Reading an antibody interface on an HxlR family transcriptional regulator

The target is a transcriptional regulator of the HxlR family from Bacteroidota, and the sequence used here may be one domain of it. Proteins of this family bind DNA and control transcription. The target chain is: MRKLQSNPFNCSVVKAINYIGGKWKPIILISLYRRENVRFGRFTVLIPDISRKILTQQLKELEDDGLIIRQEYKEKPPRVEYRLSDFGKTLIPVLKALHDWGGQIENSEINKTWN

The binder is an antibody Fv, a VH domain paired with a VL domain. Its residues are numbered sequentially along each chain, not by an antibody numbering scheme. The starting sequences are: VH: EVQLVQSGPELKKPGASVKVSCKASGYTSTNYFVNWVRQAPGQGLEWMGWIFTKTGRTTYADDFKGRFVFSLDTSVSTAYLQISSLKAEDTAVYYCERVDFSSNWGQGTLVTVSS VL: DIQVTQSPSSLSASVGDRVTITCITSTDILTFANWYQQKPGKVPKLLISGTSYLQPGVPSRFSGSGSGTDFTLTISSLQPEDVATYYCLQLLPSSTTFGQGTKVEIK

Structure prediction before any mutation:
Amino acid sequence: MRKLQSNPFNCSVVKAINYIGGKWKPIILISLYRRENVRFGRFTVLIPDISRKILTQQLKELEDDGLIIRQEYKEKPPRVEYRLSDFGKTLIPVLKALHDWGGQIENSEINKTWN
Amino acid sequence: EVQLVQSGPELKKPGASVKVSCKASGYTSTNYFVNWVRQAPGQGLEWMGWIFTKTGRTTYADDFKGRFVFSLDTSVSTAYLQISSLKAEDTAVYYCERVDFSSNWGQGTLVTVSS
Amino acid sequence: DIQVTQSPSSLSASVGDRVTITCITSTDILTFANWYQQKPGKVPKLLISGTSYLQPGVPSRFSGSGSGTDFTLTISSLQPEDVATYYCLQLLPSSTTFGQGTKVEIK
């Protein structure tokens, strides 16, 4: 249902961008790489500039693309957690390459926090 | 609590086709991967590929591109593996694995191909 | 090319021994190695995901470590119920691959 970017040359980069493109998806995925499970509310602490509405939309898109898994636990109150799928894990090395490239632009110590 | 029940053993002649079913029960999520794994008699595990239940998107390992087709019938929570043009070397146990927050395996389906 | 090599192929140890199984992957997979256990006559079972994350119900004597291309499964004190073949799995986009397996037996 989400409109995807046109790919008239069948370019594999466009295929990848359709999964991770945008302001929020890379940092959501990296947050899940750094932690085994992340509750919905924890994302608002980890990514303070994201609204809850946008976060909900981004998480739904990532889940629908198969990059993350959502688990709801029947507790009072209900608990919802997210983690990377095995498919999503195969994308993390690509994000590391982007991190490494981006770190060289500013030559900043802050940009060396991949691990 | 999640259970995967596979179809029963199959005895086939070379050149025939077979369709193995893997029915899931006992869960509320519809967004997960089904992995297919083969084990020839006395041999190790071989990853064949996966199918994402939300979209039906498939990935096949190189050795399983062609004669092996994954499919879904989400109305009955069932994944299928179809093998065409059966060969003697296709004799194996075929497992389905559901992967979400947990990993659950079917009991395996023995496919025997002999003339 | 796409190879995952486990060492040793088999081993025999006494109850209480520390057992170490290694897995060398064909490429840098960061921390995305899984470990599976298959007891004789049984279906496989995921023990460890993401190199070191024990699955629920797996005894704490099992542990995993490593990164990049070298990964290790350790059983700190081998028990009779640990007789099984152990497999590592490297996660790749279209070439996810099991190692050949390590058969563990009791002396």

The starting antibody is modelled on a surface of mixed character. VH faces an acidic stretch of the target, Glu63, Asp64 and Asp65, together with Gly66, Tyr19 and Phe87. Its third loop, CDR-H3, lies along the target's strand residues Ile69, Arg70, Gln71 and Arg83. VL covers a helical patch with Lys89, Thr90, Ile92, Pro93 and Lys96, and its Tyr53 reaches the target's Glu36. Asp86 lies between the two domains and touches both.

Each candidate below is compared with the parent sequence, meaning the best design so far. Structures and outcomes alike are computed, not measured, and no experiment confirms them.

The first candidate carries two mutations, Phe33Ala in CDR-H1 of VH and Leu92Gln in CDR-L3 of VL. Its predicted binding is far weaker, so the parent sequence stays. In the parent, VH Phe33 lies against the target's Gly66 and Phe87, while VL Leu92 only grazes Thr90. With both changes, the model finds no reliable placement for the antibody. Losing the aromatic bulk that faces Phe87 is a likely contributor, but the pair cannot be separated.

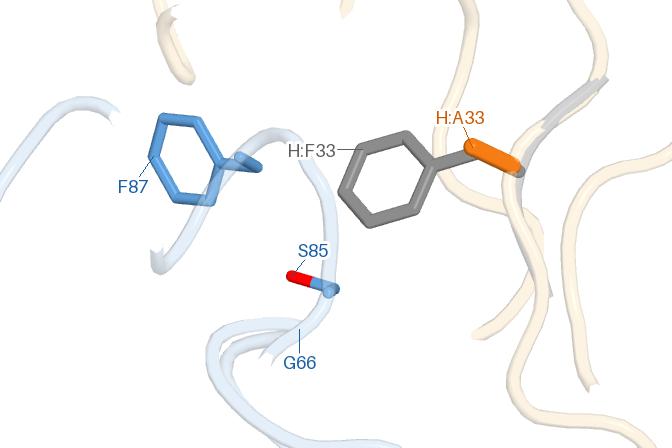
VH Phe33Ala laid onto the parent's pose, with the old side chain gray, the new one orange and the target's Gly66, Ser85 and Phe87 blue. Throughout, dashed lines are the polar contacts of just the one model drawn; some don't hold up in repeat predictions, and the text doesn't count them.

The next candidate pairs VH Phe101Pro, in CDR-H3, with VL Pro93Gln, in CDR-L3. It ranks far worse and is set aside. VH Phe101 begins with a broad contact surface: Asn37, Ile69, Arg70, Gln71, Glu81, Tyr82 and Arg83 of the target, plus a hydrogen bond from its own backbone to Arg83. VL Pro93 rests on Thr90. Neither set of contacts can be relied on in the candidate. Proline is much smaller than phenylalanine and has no aromatic ring, which probably costs contact, though VL Pro93Gln may share the blame.

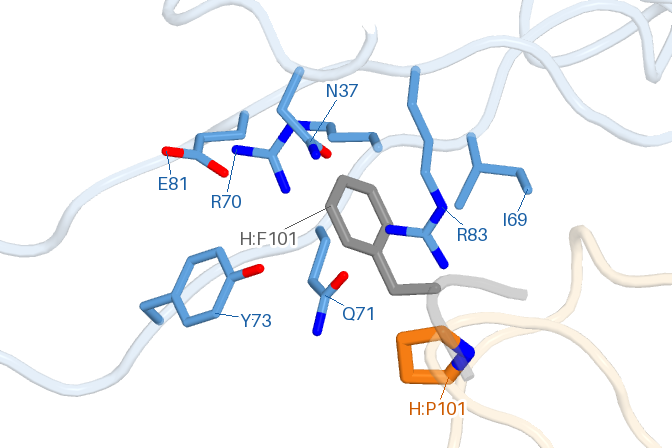
VH Phe101Pro beside the target's Asn37, Ile69, Arg70, Gln71, Tyr73, Glu81 and Arg83.

A single mutation follows, VH Asp100Glu in CDR-H3. Predicted affinity decreases by a large margin, and the parent sequence is kept. Asp100 has only a marginal contact with the target's Ile69, yet after the change the antibody is no longer placed with confidence. The negative charge is retained and the side chain is longer, so size may matter here. The contacts themselves do not explain so large a loss.

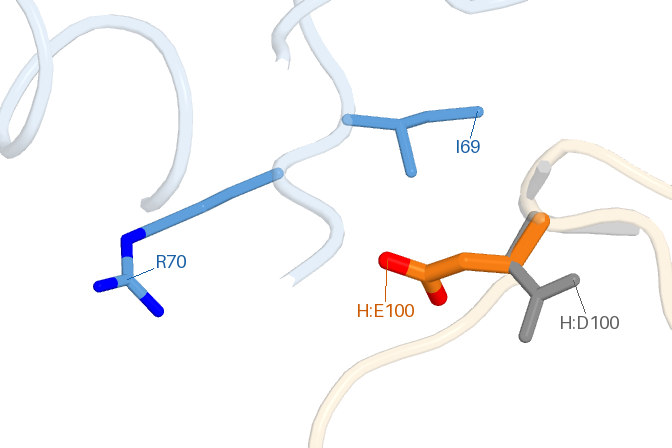
VH Asp100Glu laid onto the parent's pose, near the target's Ile69 and Arg70.

Two VH mutations come together in the next candidate, Phe52His in CDR-H2 and Phe101Asp in CDR-H3. It is expected to be a far weaker binder, and neither change is carried forward. Phe52 sits over the target's Asp64, Asp65 and Gly66, while Phe101 has the broad strand contacts already described. The modelled complex loses its definition when both are replaced. Both substitutions give up large nonpolar side chains for more polar ones, a plausible reason for the drop, but their separate effects remain unknown.

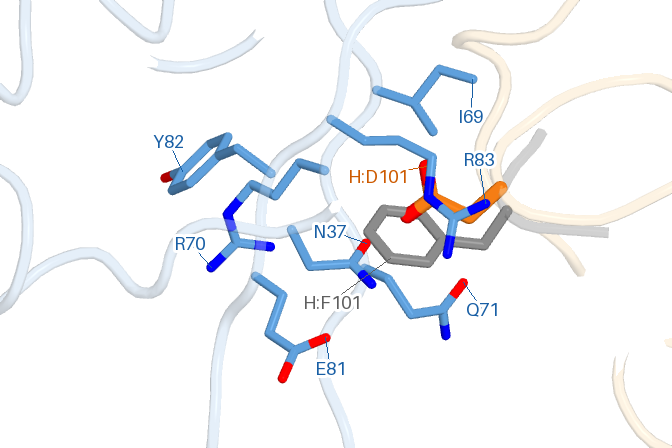
VH Phe101Asp laid onto the parent's pose, near the target's Asn37, Ile69, Arg70, Gln71, Glu81, Tyr82 and Arg83.

VH Thr55Arg, in CDR-H2, is tested alone. It ranks about the same as the parent sequence, which therefore remains in place. Thr55 makes only slight contact with the target's Asp64. Arg55 forms a salt bridge with Asp65 but also comes near Arg2, another positive charge. Elsewhere, VH Arg57 gains a salt bridge with Asp65, and VL Asn34 gains a hydrogen bond to Asp86. Why these additions bring no net gain is not clear from the contacts.

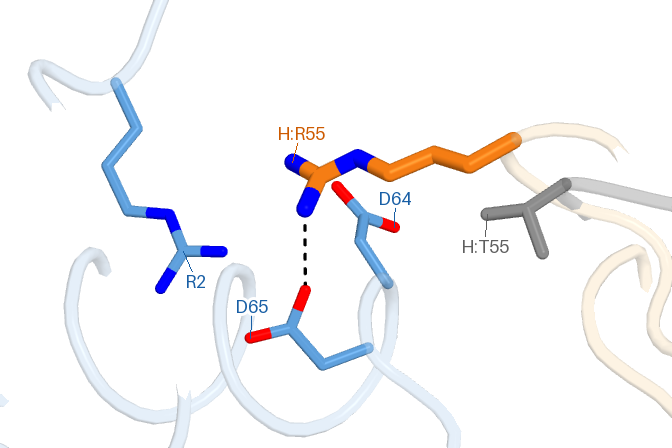
VH Thr55Arg near the target's Arg2, Asp64 and Asp65.

The next mutation is in CDR-L1 of VL, Ile29Phe. The candidate is expected to be a stronger binder, and it becomes the new parent sequence. Ile29 has no steady contact with the target, whereas Phe29 lies against Pro93. VL Leu30 also reaches Trp114, and VL Asn34 forms a hydrogen bond to Asp86. There is a cost: VH Phe101 loses its contacts with Glu81 and Tyr82 and its backbone hydrogen bond to Arg83. A larger, aromatic side chain beside a nonpolar proline plausibly accounts for part of the gain.

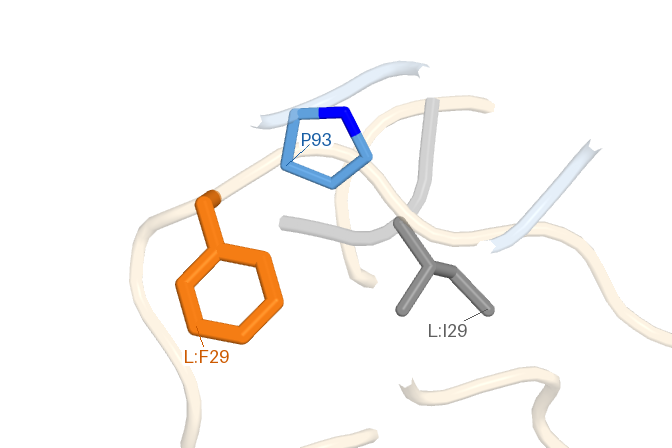
VL Ile29Phe near the target's Pro93, with the old binder laid onto the new pose.

From this parent, a candidate combines two CDR-H3 mutations in VH, Val99Trp and Phe101Ala. Predicted binding is weaker, and both are dropped. Val99 merely brushes the target's Asp86, while Trp99 settles against Ile69 and Ser85. Phe101 now rests on Ile69 and Gln71, but Ala101 keeps only light contact with Gln71 and Arg83. VH Asp100 gains a backbone hydrogen bond to Arg83. The new tryptophan contacts do not make up for the overall loss, which may reflect the small size of alanine at position 101.

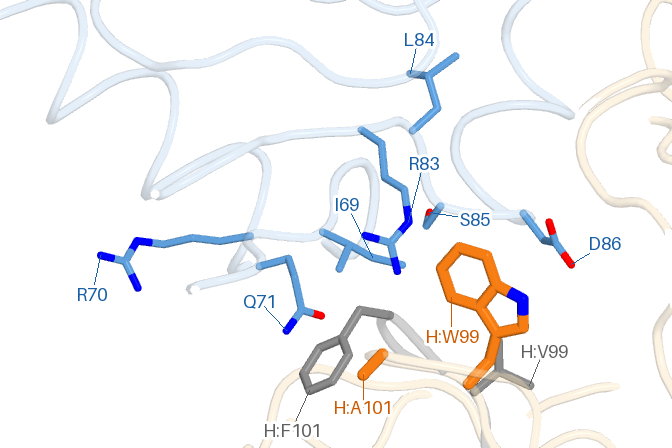
VH Val99Trp and Phe101Ala near the target's Ile69, Arg70, Gln71, Arg83, Leu84, Ser85 and Asp86.

VH Thr55Arg returns, now on the improved parent and together with VL Leu92Ile in CDR-L3. Predicted affinity increases, and both mutations enter the parent sequence. This time Arg55 lies against the target's Met1 and Leu4, and its side chain hydrogen-bonds to the backbone of Arg2, despite the like charge nearby. VH Lys54 also touches Met1, and VH Phe101 recovers its backbone hydrogen bond to Arg83 while losing contact with Ile69. VL residue 92 makes the same faint contact with Thr90 as before. Arginine's length probably helps it reach the target's first residues, but the gain belongs to the pair.

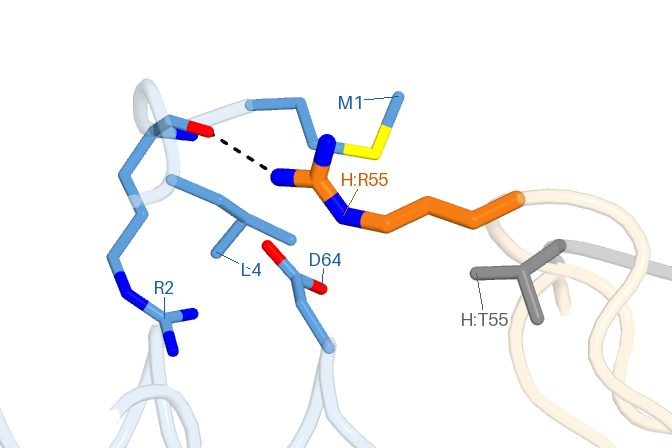
VH Thr55Arg near the target's Met1, Arg2, Leu4 and Asp64.

The next candidate joins VH Phe33Leu, in CDR-H1, with VH Arg57Ser, in CDR-H2. It ranks far worse, and the parent sequence is unchanged. Leu33 keeps contact with the target's Phe87 but loses Gly66. Arg57 had hydrogen-bonded to Tyr19 and to the backbone of Asp65; Ser57 has only a weak contact with Tyr19. Arg55 shifts too, gaining a salt bridge with Asp65 but losing Leu4 and the hydrogen bond to the backbone of Arg2. Serine is shorter and uncharged, so it likely cannot replace arginine's reach, though Phe33Leu may also contribute.

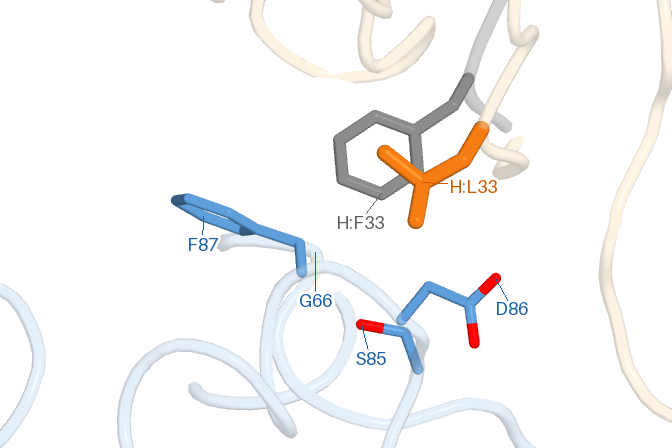
VH Phe33Leu near the target's Gly66, Ser85, Asp86 and Phe87.

VL Ser52Thr, in CDR-L2, is a small change made alone. The candidate ranks about the same, and the parent sequence stays. Both serine and threonine make only minor contact with the target's Glu36. They are similar in size and both carry a hydroxyl group, which fits the neutral result.

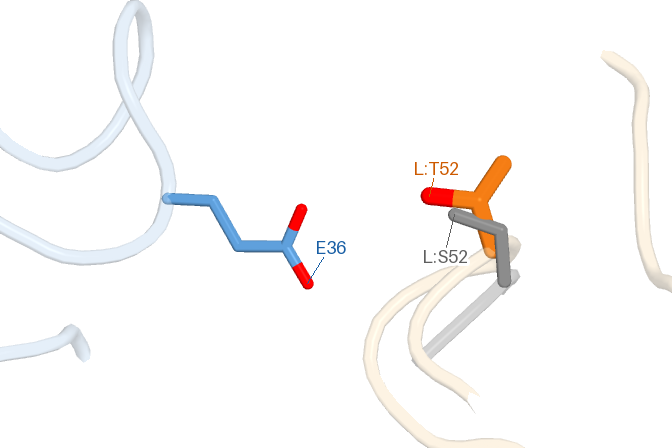
VL Ser52Thr near the target's Glu36.

Another pair follows, VH Phe52Leu in CDR-H2 and VL Ile92Val in CDR-L3. Predicted binding is weaker, and neither is kept. Leu52 retains contact with the target's Asp65 and Gly66 but loses Asp64. VL residue 92 again barely meets Thr90. VH Lys54 gains a salt bridge with Asp64 but gives up Met1, and Arg55 loses its hydrogen bond to the backbone of Arg2. The smaller, non-aromatic leucine may fill this spot less well, although the pairing leaves that unproven.

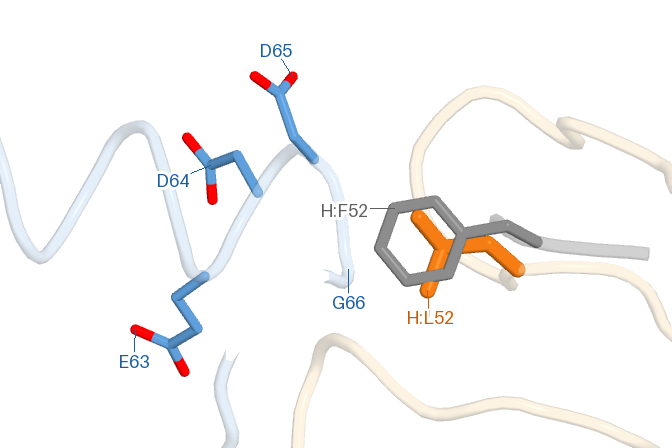
VH Phe52Leu near the target's Glu63, Asp64, Asp65 and Gly66.

VH Lys54Leu, in CDR-H2, is next combined with VL Ser52Asn, in CDR-L2. The pair is expected to reduce affinity, and the parent sequence is retained. Lys54 touches the target's Met1 and Asp64; Leu54 keeps only Asp64. The neighbouring Arg55 also loses Leu4 and its hydrogen bond to the backbone of Arg2. VL residue 52 still contacts Glu36 only slightly. Leucine cannot offer a positive charge to the acidic Asp64, a likely disadvantage, but the two mutations are not tested apart.

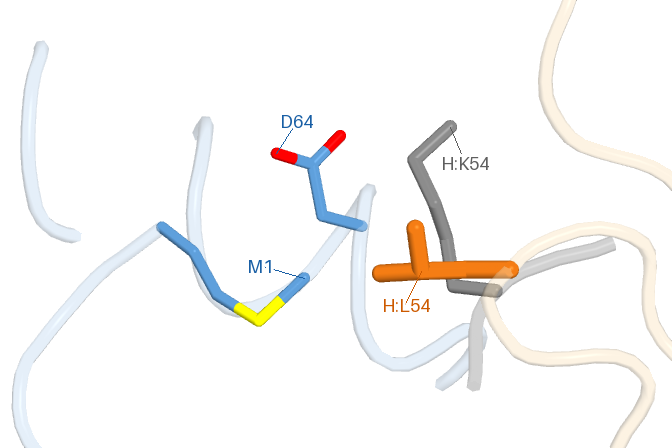
VH Lys54Leu near the target's Met1 and Asp64.

Two VL mutations come next, Thr51Asn in CDR-L2 and Thr96Ile in CDR-L3. The candidate ranks better and becomes the parent sequence. Residue 51 has no steady contact with the target either before or after. Thr96 only skims the target's Thr90, while Ile96 sits firmly against it. The larger nonpolar side chain may improve this contact, but a contribution from Asn51 cannot be excluded.

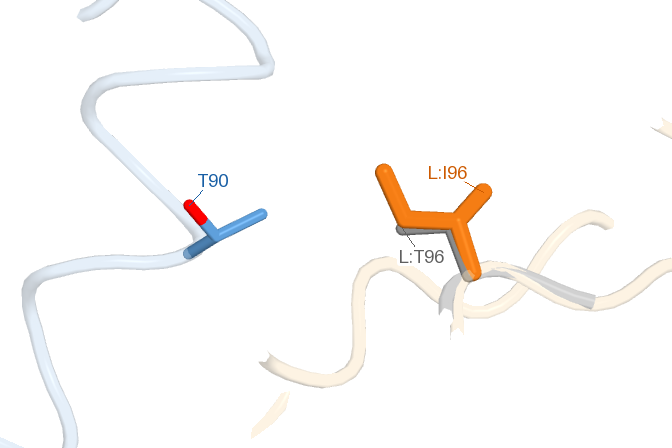
VL Thr96Ile near the target's Thr90.

VL Tyr53Asn, in CDR-L2, is tested alone. Predicted affinity is essentially unchanged, so the parent sequence keeps its tyrosine. Tyr53 lies against the target's Glu36, and Asn53 has no steady contact. The neutral outcome suggests that this contact adds little to the predicted binding.

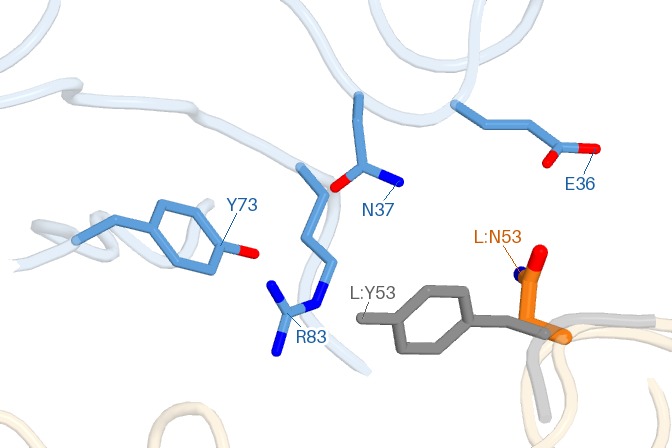
VL Tyr53Asn near the target's Glu36, Asn37, Tyr73 and Arg83.

The following candidate combines VH Arg55Glu, in CDR-H2, with VL Leu91Arg, in CDR-L3. It is expected to be a far weaker binder and is rejected. Arg55 had been holding Met1, Leu4 and the backbone of Arg2, while Leu91 lay against Asp86 and Lys89. The prediction no longer supports a definite binding arrangement. Arg91 would place positive charge near the target's Lys89, one possible source of trouble, but the reversal of charge at VH position 55 could matter as much.

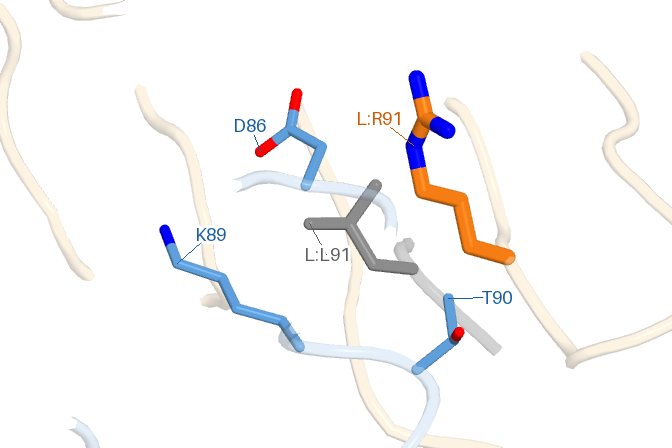
VL Leu91Arg near the target's Asp86, Lys89 and Thr90.

VH Asp100Ala, in CDR-H3, removes the acidic side chain in a single mutation. The candidate ranks worse, and the parent sequence is kept. Aspartate and alanine both make only slight contact with the target's Ile69, and VH Asn31 even gains contact with Glu63. The contacts therefore do not explain the loss.

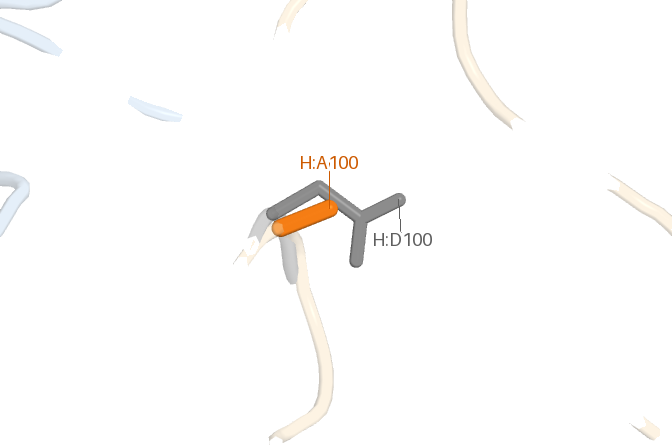
VH Asp100Ala, with no target residue close enough to be drawn.

That was the last candidate. The best design is the parent sequence reached with VL Thr51Asn and Thr96Ile. It also carries VL Ile29Phe, VL Leu92Ile and VH Thr55Arg, and it ranks far better than the starting antibody. Its sequences are: VH: EVQLVQSGPELKKPGASVKVSCKASGYTSTNYFVNWVRQAPGQGLEWMGWIFTKRGRTTYADDFKGRFVFSLDTSVSTAYLQISSLKAEDTAVYYCERVDFSSNWGQGTLVTVSS VL: DIQVTQSPSSLSASVGDRVTITCITSTDFLTFANWYQQKPGKVPKLLISGNSYLQPGVPSRFSGSGSGTDFTLTISSLQPEDVATYYCLQLIPSSITFGQGTKVEIK

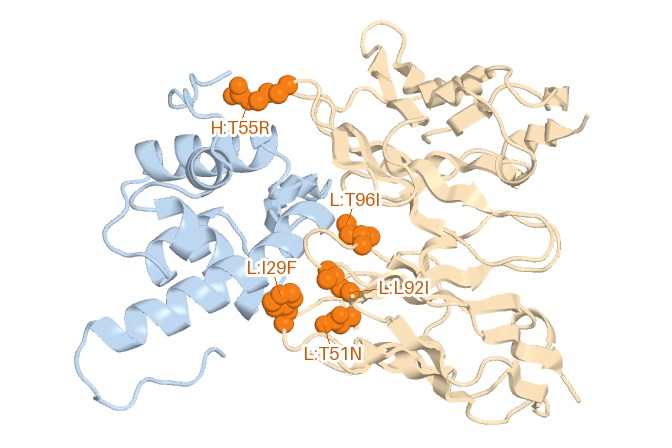
The whole final complex, with the target pale blue, the binder pale orange and the side chains that differ from the start shown as orange spheres.

For this target, the predictions favor large aromatic side chains at VH positions 33, 52 and 101. Phe33 faces Gly66 and Phe87, Phe52 covers the Asp64 to Gly66 stretch, and Phe101 lies along the strands. Every replacement tried at these positions ranks worse, though always alongside a second mutation. Beside the acidic stretch, long basic side chains look useful: Lys54 near Asp64, and Arg57 bonded to Tyr19 and the backbone of Asp65. Arg55 is less certain, being neutral alone in the starting antibody and part of a gain only later, with Leu92Ile.

On the VL side, the predictions favor nonpolar contact with the helical patch. Phe29 against Pro93 has the clearest support, because it was tested alone; Ile96 against Thr90 is promising but arrived with Asn51. Leu91 is best left nonpolar, since arginine there belongs to a far weaker pair. VL positions 52 and 53 appear more tolerant, as Ser52Thr and Tyr53Asn are each neutral alone. VH Asp100 deserves caution: both glutamate and alanine rank worse, for reasons the contacts do not reveal. What the predictions most disfavor is trading the central aromatics for small or polar residues, or giving up the basic side chains that face the acidic stretch.